The target is DEU29_10843, a UPF0102 family protein from Idiomarinaceae; the sequence shown may be one domain of it. Its site spans helices, strands and loops, with aromatic, aliphatic and charged side chains facing a 94-residue minibinder. None of these binders has been made or tested, and all structures and binding outcomes are computed.

Target: MSKKAKGNRGEERAAAFLVENGLRIAARNFRIDGGEIDIVATSPAMFIFVEVKFRSEGSYIDALERISPAQTARIRFTAQHYLLQHGLNQHQLRLRFDVITITGPNADLYWLKDAF

Starting binder: PAKGQKPLTPEENKRAIEVLIRMIENGEIPVVPNLITIEPLPELSQEEIDEMRERLLKRVKEYAKQGKGIQEIIDLFTEDKLEVYFEVVARHYQ

A model of the two together, with the target as the first chain:
């Protein structure tokens, strides 16, 4: 299985996890020139932009500490473009930027809400 | 608690809470909520942002004293941002 196929399986697992926890998946792998968002999820009056990270080791909090300012700026930039395409008809929205990590030899999944 | 997420040990919870507190103190986690509104909300001064940080830190530390786990603390912190933000913003309209 290619590296791309393994990454897609991990993102599929993260998407399924979000649905299990009451969210709807609005988009996957949303791309513009200048950025990409792995998963866009929604609930009533909220858009949640999710970065999926894979780590060979570390705990829940190690994943939180490794959020790069440059990467978060690109995700926020990309989220603005997504909202222009899909959010223009909504008058009040909360945005949330989450991280899902899949870590360790057992591929443990951790959801870091409101991470950036 | 999220379904399908691995539970943390008590030691992992304690460490995670300590790191969260440090990250809030250092400005590494946002203390102002992300909102889009029809009428622009006032920009907060640095003093107001610092007040938000201190008030939210106080709440996180209190939740930790109550024995709450990191995942519950993050959920509460996320909602507390909204509460504290609107209290601070309300002063602009007095």
């Amino acid at each position: 299985m290619s590296k791309k196929a393994k990454g897609n399986r991990g993102e599929e697992r993260a998407a399924a996890f979000l649905v299990e926890n009451g969210l709807r998946i609005a988009a996957r792998n949303f791309r513009i020139d200048g950025g990409e968002i792995d998963i866009v999820a929604t609930s009533p009056a909220m858009f949640i932009f999710v970065e999926v990270k894979f780590r060979s080791e570390g705990s829940y909090i190690d994943a939180l500490e490794r959020i790069s300012p440059a990467q978060t700026a690109r995700i926020r930039f990309t989220a603005q473009h997504y909202l222009l395409q899909h959010g223009l008809n909504q008058h009040q929205l909360r945005l949330r930027f989450d991280v899902i990590t899949i870590t360790g030899p057992n591929a443990d999944l951790y959801w870091l809400k409101d991470a950036f | 608690p999220a379904k399908g997420q691995k539970p943390l040990t008590p030691e992992e919870n304690k460490r995670a809470i300590e790191v969260l507190i440090r990250m809030i103190e250092n400005g590494e986690i946002p203390v102002v909520p992300n909102l889009i509104t029809i009428e622009p909300l006032p920009e907060l001064s640095q003093e107001e942002i610092d007040e938000m940080r201190e008030r939210l830190l106080k709440r996180v530390k209190e939740y930790a004293k109550q024995g709450k786990g990191i995942q519950e603390i993050i959920d509460l912190f996320t909602e507390d941002k909204l509460e504290v933000y609107f209290e601070v913003v309300a002063r602009h309209y007095q």

Each round mutates the reference, the best binder so far, and is compared with it. Mutations are always in the binder.

Problem: What does I38N do in the loop after the binder's first strand?

Solution: Predicted binding is improved, and this becomes the reference. I38 rests against target H91 and shares a backbone hydrogen bond with it, whereas N38 only grazes Q90 and H91 in this model. These contacts do not explain the gain.

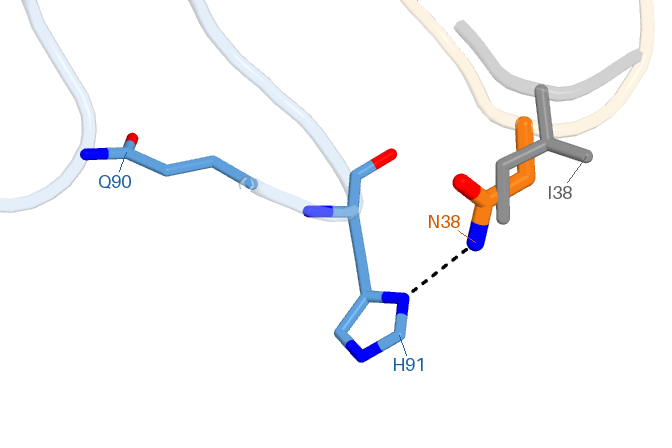
I38N beside target Q90 and H91, with the old side chain gray, the new one orange and target residues blue. Only one of the repeated predictions is pictured each time, with dashes for its possible hydrogen bonds; only those that persist from model to model count as bonds in the text.

Problem: How does L35V, in the first strand, fare?

Solution: Predicted binding is unchanged, so L35 stays. The shorter valine gives up leucine's packing against target R94 and just brushes L93. Elsewhere, binder K6 gains a backbone hydrogen bond with target L109, while binder L8 leaves target Y110.

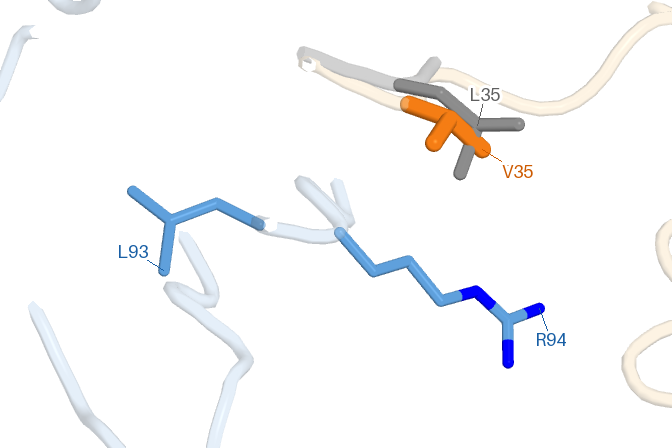
L35V with target L93 and R94.

Problem: What follows from Q71Y in the third helix?

Solution: The variant is expected to be a stronger binder and becomes the reference. Q71 has no lasting target contact, but Y71 lies against target Y60, and this aromatic pairing plausibly buries more surface. The binder's N-terminal loop also gains the backbone bond to target L109, while losing some packing on F17 and Y110.

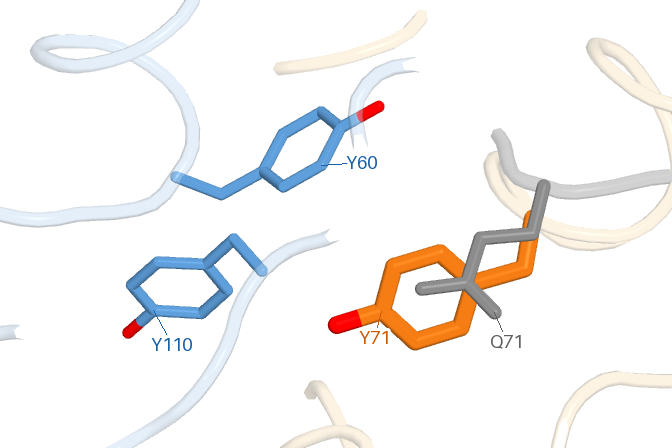
Q71Y with target Y60 and Y110.

Problem: What is the effect of Q5L in the N-terminal loop?

Solution: It is predicted to bind about as well, and Q5 stays. Leucine keeps the contacts with target F17 and W111 and adds Y110, but cannot make glutamine's hydrogen bond to the W111 backbone. The changes may offset each other.

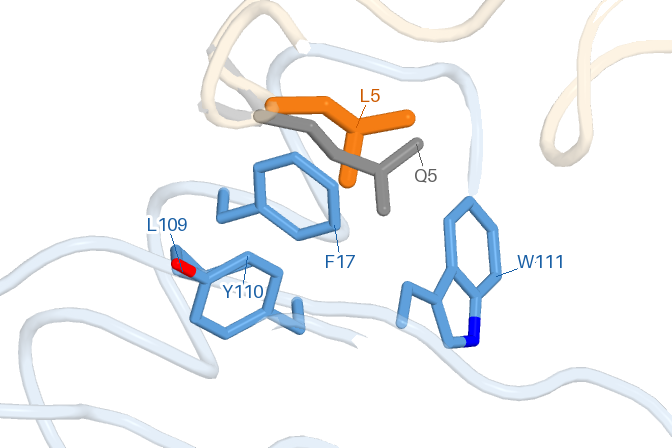
Q5L with target F17, L109, Y110 and W111.

Problem: How does R22N/N34F, in the first helix and first strand, compare?

Solution: Predicted binding holds level, so neither is kept. N22 loses arginine's salt bridge with target E65. F34 trades a hydrogen bond to target R76 for packing against R76 and F97, preserving the contact and backbone bond with L95. Their separate effects are unknown.

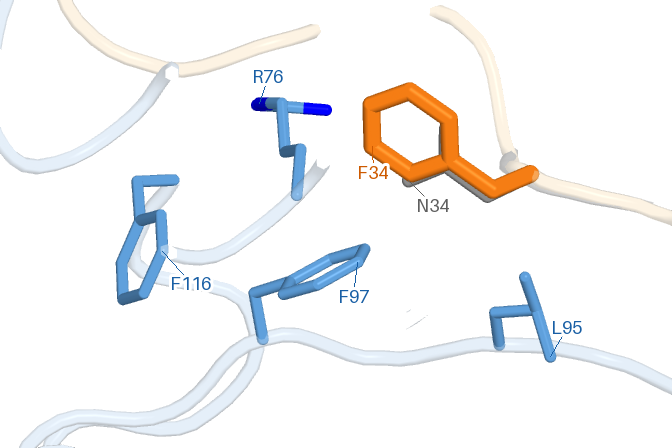
N34F with target R76, L95, F97 and F116.

Problem: What comes of M23K/I74V, in the first and third helices?

Solution: The pair is predicted to bind better, and both enter the reference. Like methionine, K23 lies along target L64, but its amine also hydrogen-bonds to that residue's backbone. V74 retains isoleucine's contact with target K113, and binder L8 regains target Y110. The new bond may help, though neither mutation is tried alone.

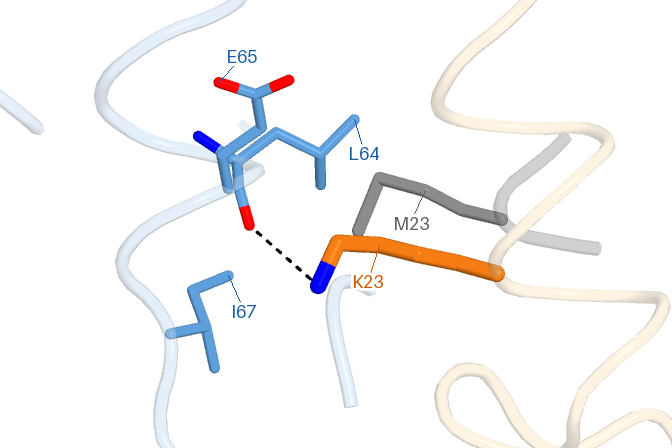
M23K with target L64, E65 and I67.

Problem: What happens when E79R reverses a charge in the third helix?

Solution: Predicted binding is unaffected, and E79 remains. Its earlier salt bridge with target R94 has already faded to a marginal contact, and R79 finds no steady partner, so there seems little to lose.

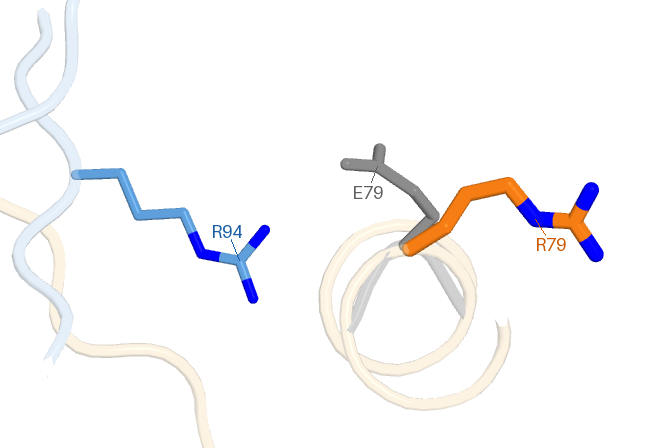
E79R with target R94.

Problem: What does K3W/Y71M do to the N-terminal loop and third helix?

Solution: Predicted binding is reduced, and the pair is dropped. The backbone hydrogen bond from binder position 3 to target N21 disappears, and W3 only skims target R13, F17 and E20. M71 loses tyrosine's packing on target Y60, and binder A2 leaves target W111. Either mutation could be responsible.

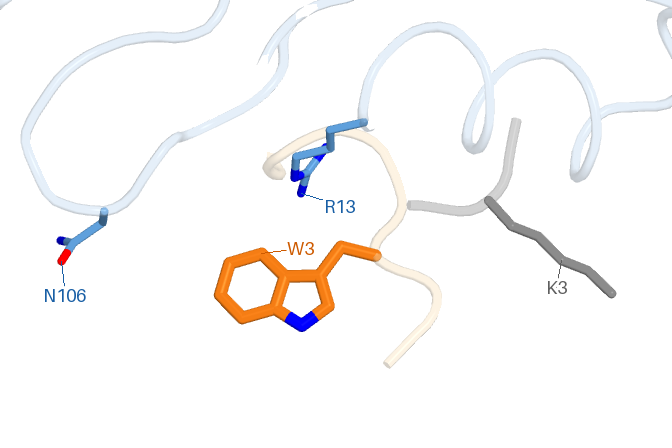
K3W with target R13 and N106, the old binder overlaid on the new pose.

Problem: How does the first strand respond to I36Y?

Solution: Predicted binding is much the same, so I36 stays. Tyrosine keeps the backbone bond with target L93 and the packing against L88 and L95, and also reaches L83. This leucine patch apparently accepts a ring without rewarding it.

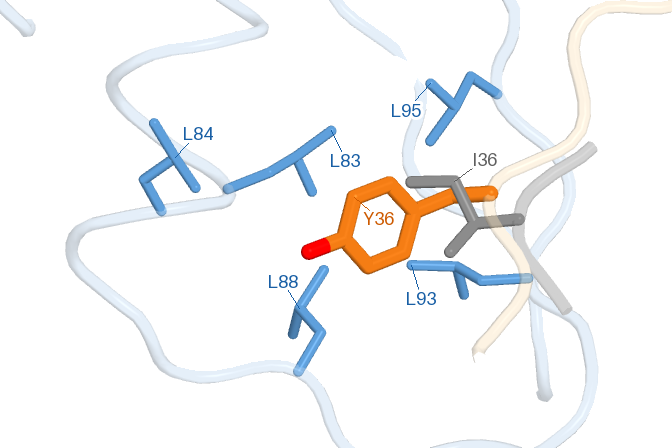
I36Y with target L83, L84, L88, L93 and L95.

Problem: What does A2R change near the N-terminus?

Solution: It is expected to be an equally strong binder and is not kept. Arginine extends alanine's contact with target W111 to N21 and K113, but brings its positive charge close to that lysine. Binder K3 also loses its bond to N21, so gains and costs may cancel.

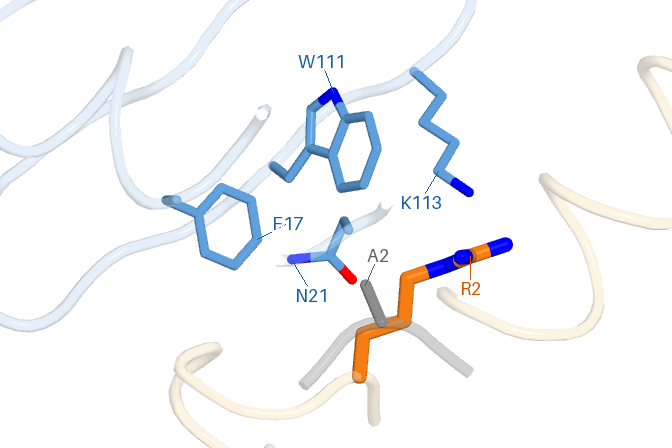
A2R with target F17, N21, W111 and K113.

Problem: What is the result of R15K in the first helix?

Solution: Predicted binding does not move, and R15 stays. Both side chains lie against target I61, a contact that probably needs only their shared hydrocarbon stem.

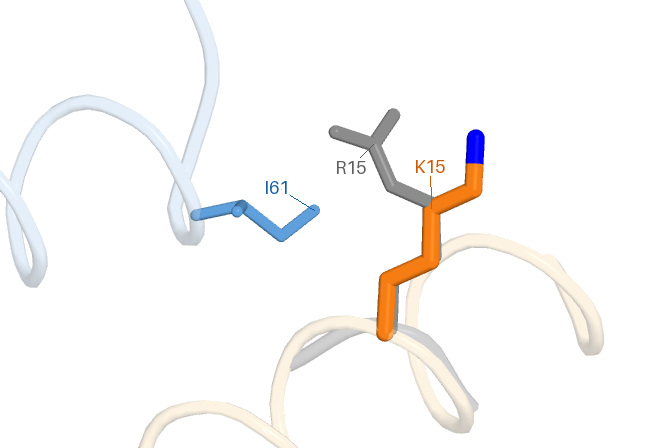
R15K with target I61.

Problem: How does L8Y/E79Y, in the N-terminal loop and third helix, perform?

Solution: This is expected to be a weaker binder and is set aside. Y8 touches target Y60 and Y110 as leucine does, while Y79 loses glutamate's faint contact with target R94. Binder Q5 loses its packing and hydrogen bond with target W111, and binder I70 leaves Y60. The bulkier Y8 may displace its neighbours, but its effect is not isolated.

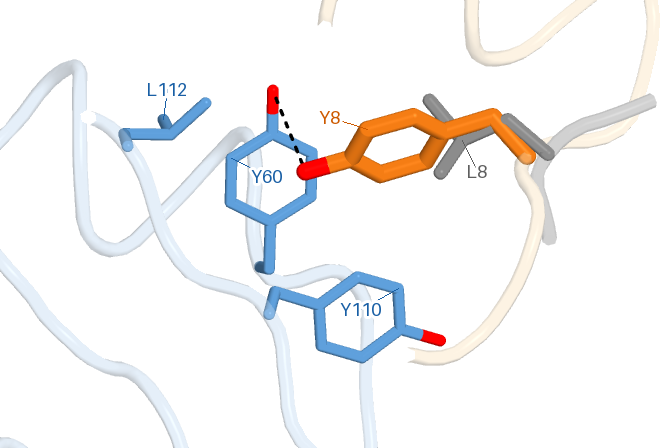
L8Y with target Y60, Y110 and L112.

Problem: What about N38Q/F86L, after the first strand and in the third helix?

Solution: Predicted binding is unchanged, and neither is adopted. In the current reference, N38 packs against target H91 and hydrogen-bonds to it through both backbone and side chain; the longer amide of Q38 does the same. L86 gives up only a glancing contact with target Q92.

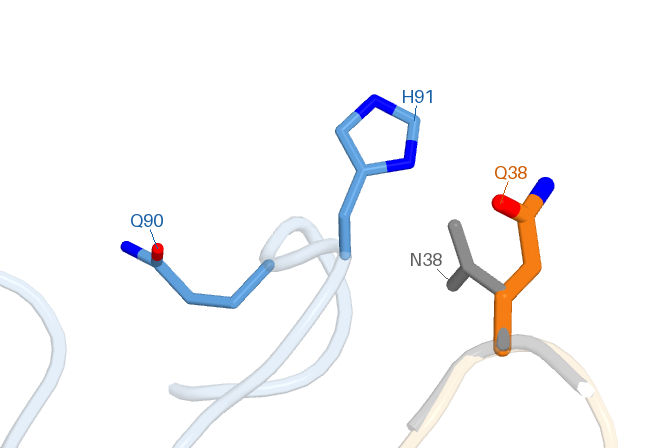
N38Q with target Q90 and H91.

Problem: What does I29Y do in the loop before the first strand?

Solution: It is predicted to bind no better or worse, so I29 stays. Isoleucine hardly reaches the target, whereas tyrosine hydrogen-bonds to the backbone of target D114 and rests on A115. Binder N38, however, loses its contacts with target H91, perhaps offsetting these additions.

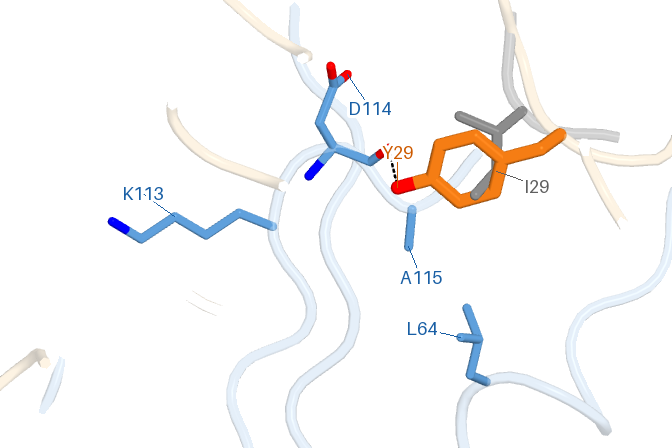
I29Y with target L64, K113, D114 and A115.

Problem: What happens when Y71Q restores the starting residue?

Solution: The variant is predicted to bind worse, so Y71 stays. Glutamine loses the contact with target Y60, although the binder's N-terminal loop recovers packing on target F17 and Y110. This mirrors Q71Y and supports the inference that the ring itself contributes.

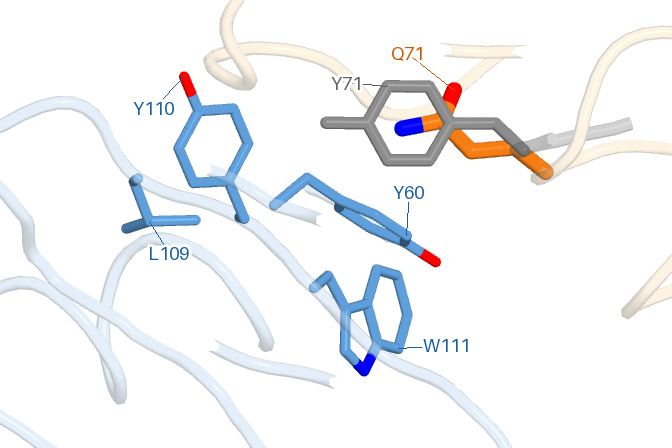
Y71Q with target Y60, L109, Y110 and W111.

Problem: How does V74M/L82G, both in the third helix, turn out?

Solution: Predicted binding is reduced, and both are discarded. M74 replaces valine's packing on target K113 with faint contacts to Y60, K113 and D114. G82 has no side chain to lay against target R94, and glycine tends to destabilize helices. The cost cannot be assigned to either alone.

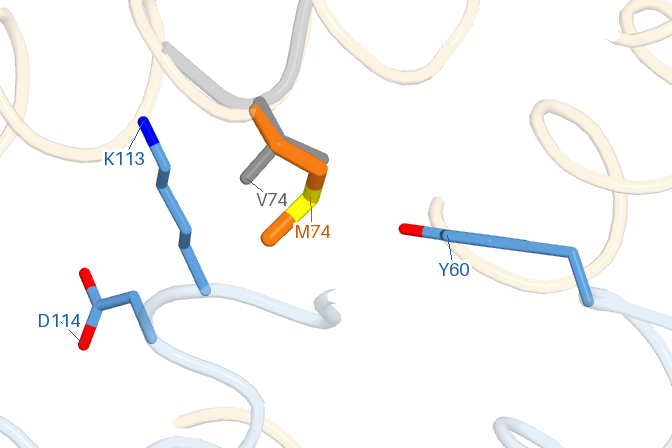
V74M with target Y60, K113 and D114.

Problem: What does returning to isoleucine with N38I do?

Solution: Predicted binding is about the same, and N38 remains. Isoleucine loses the side-chain hydrogen bond to target H91 but keeps the backbone bond and packing. Asparagine's earlier advantage does not recur here, so it may depend on the rest of the binder.

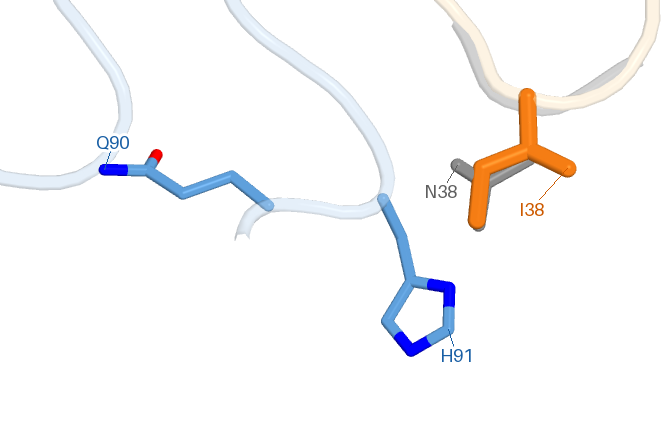
N38I with target Q90 and H91.

Problem: What is the effect of R22H in the first helix?

Solution: There is no real change in predicted binding, so R22 stays. Arginine now only grazes target E65, and histidine makes no steady contact, suggesting that this position contributes little.

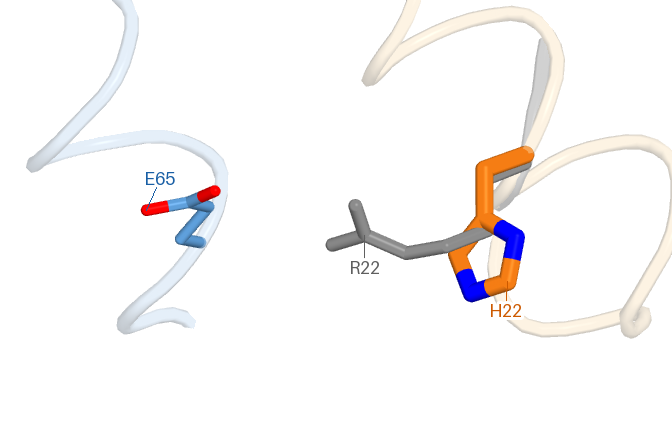
R22H with target E65.

Problem: How does N34M fare in the first strand?

Solution: It is expected to be a comparable binder, and N34 stays. Methionine keeps the backbone bond and packing with target L95 and adds contact with F97. Asparagine, phenylalanine and methionine all preserve that bond, which may explain the tolerance.

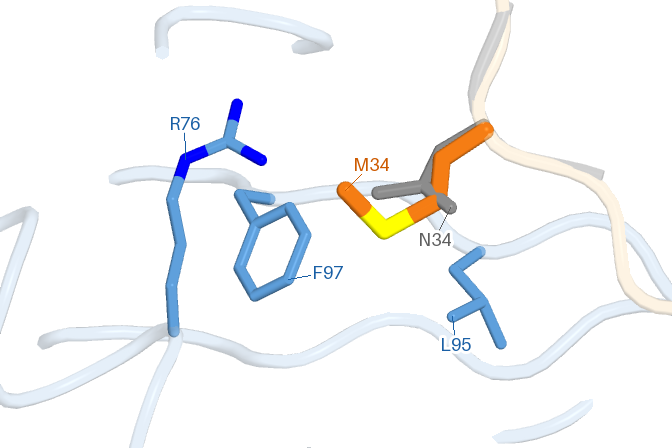
N34M with target R76, L95 and F97.

The best design overall carries M23K/I38N/Q71Y/I74V. It is predicted to bind far better than the starting binder, and its interface is modelled with confidence.

Final binder: PAKGQKPLTPEENKRAIEVLIRKIENGEIPVVPNLITNEPLPELSQEEIDEMRERLLKRVKEYAKQGKGIYEIVDLFTEDKLEVYFEVVARHYQ

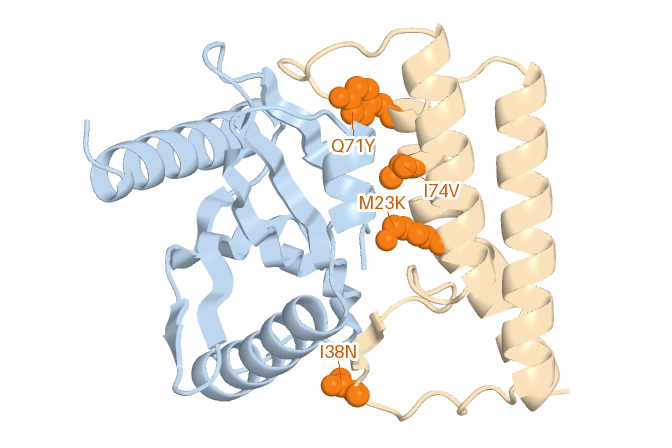
The final complex, with the target pale blue, the binder pale orange and side chains that differ from the start as orange spheres.

The predictions most clearly favor tyrosine at binder position 71, joining binder L8, A16 and I70 around target Y60. They also favor K23, bonded to the target L64 backbone, together with compact V74 against target K113, though only as a pair.

Binder positions 34, 36 and 38 form backbone bonds with target L95, L93 and H91 and accept varied side chains: polar or nonpolar at 34, isoleucine or tyrosine at 36, and an amide or isoleucine at 38. The favored design also lays its N-terminal loop along target F17 and D108 to W111, pairs binder D75 and K81 with target K113 and D114, and rests binder L82 against target R94.

The predictions argue against giving up Y71. They also disfavor K3W/Y71M, L8Y/E79Y and V74M/L82G, each of which loosens existing contacts. Added bulk at binder positions 2, 29, 34 or 36 touches more of the target but brings no predicted gain.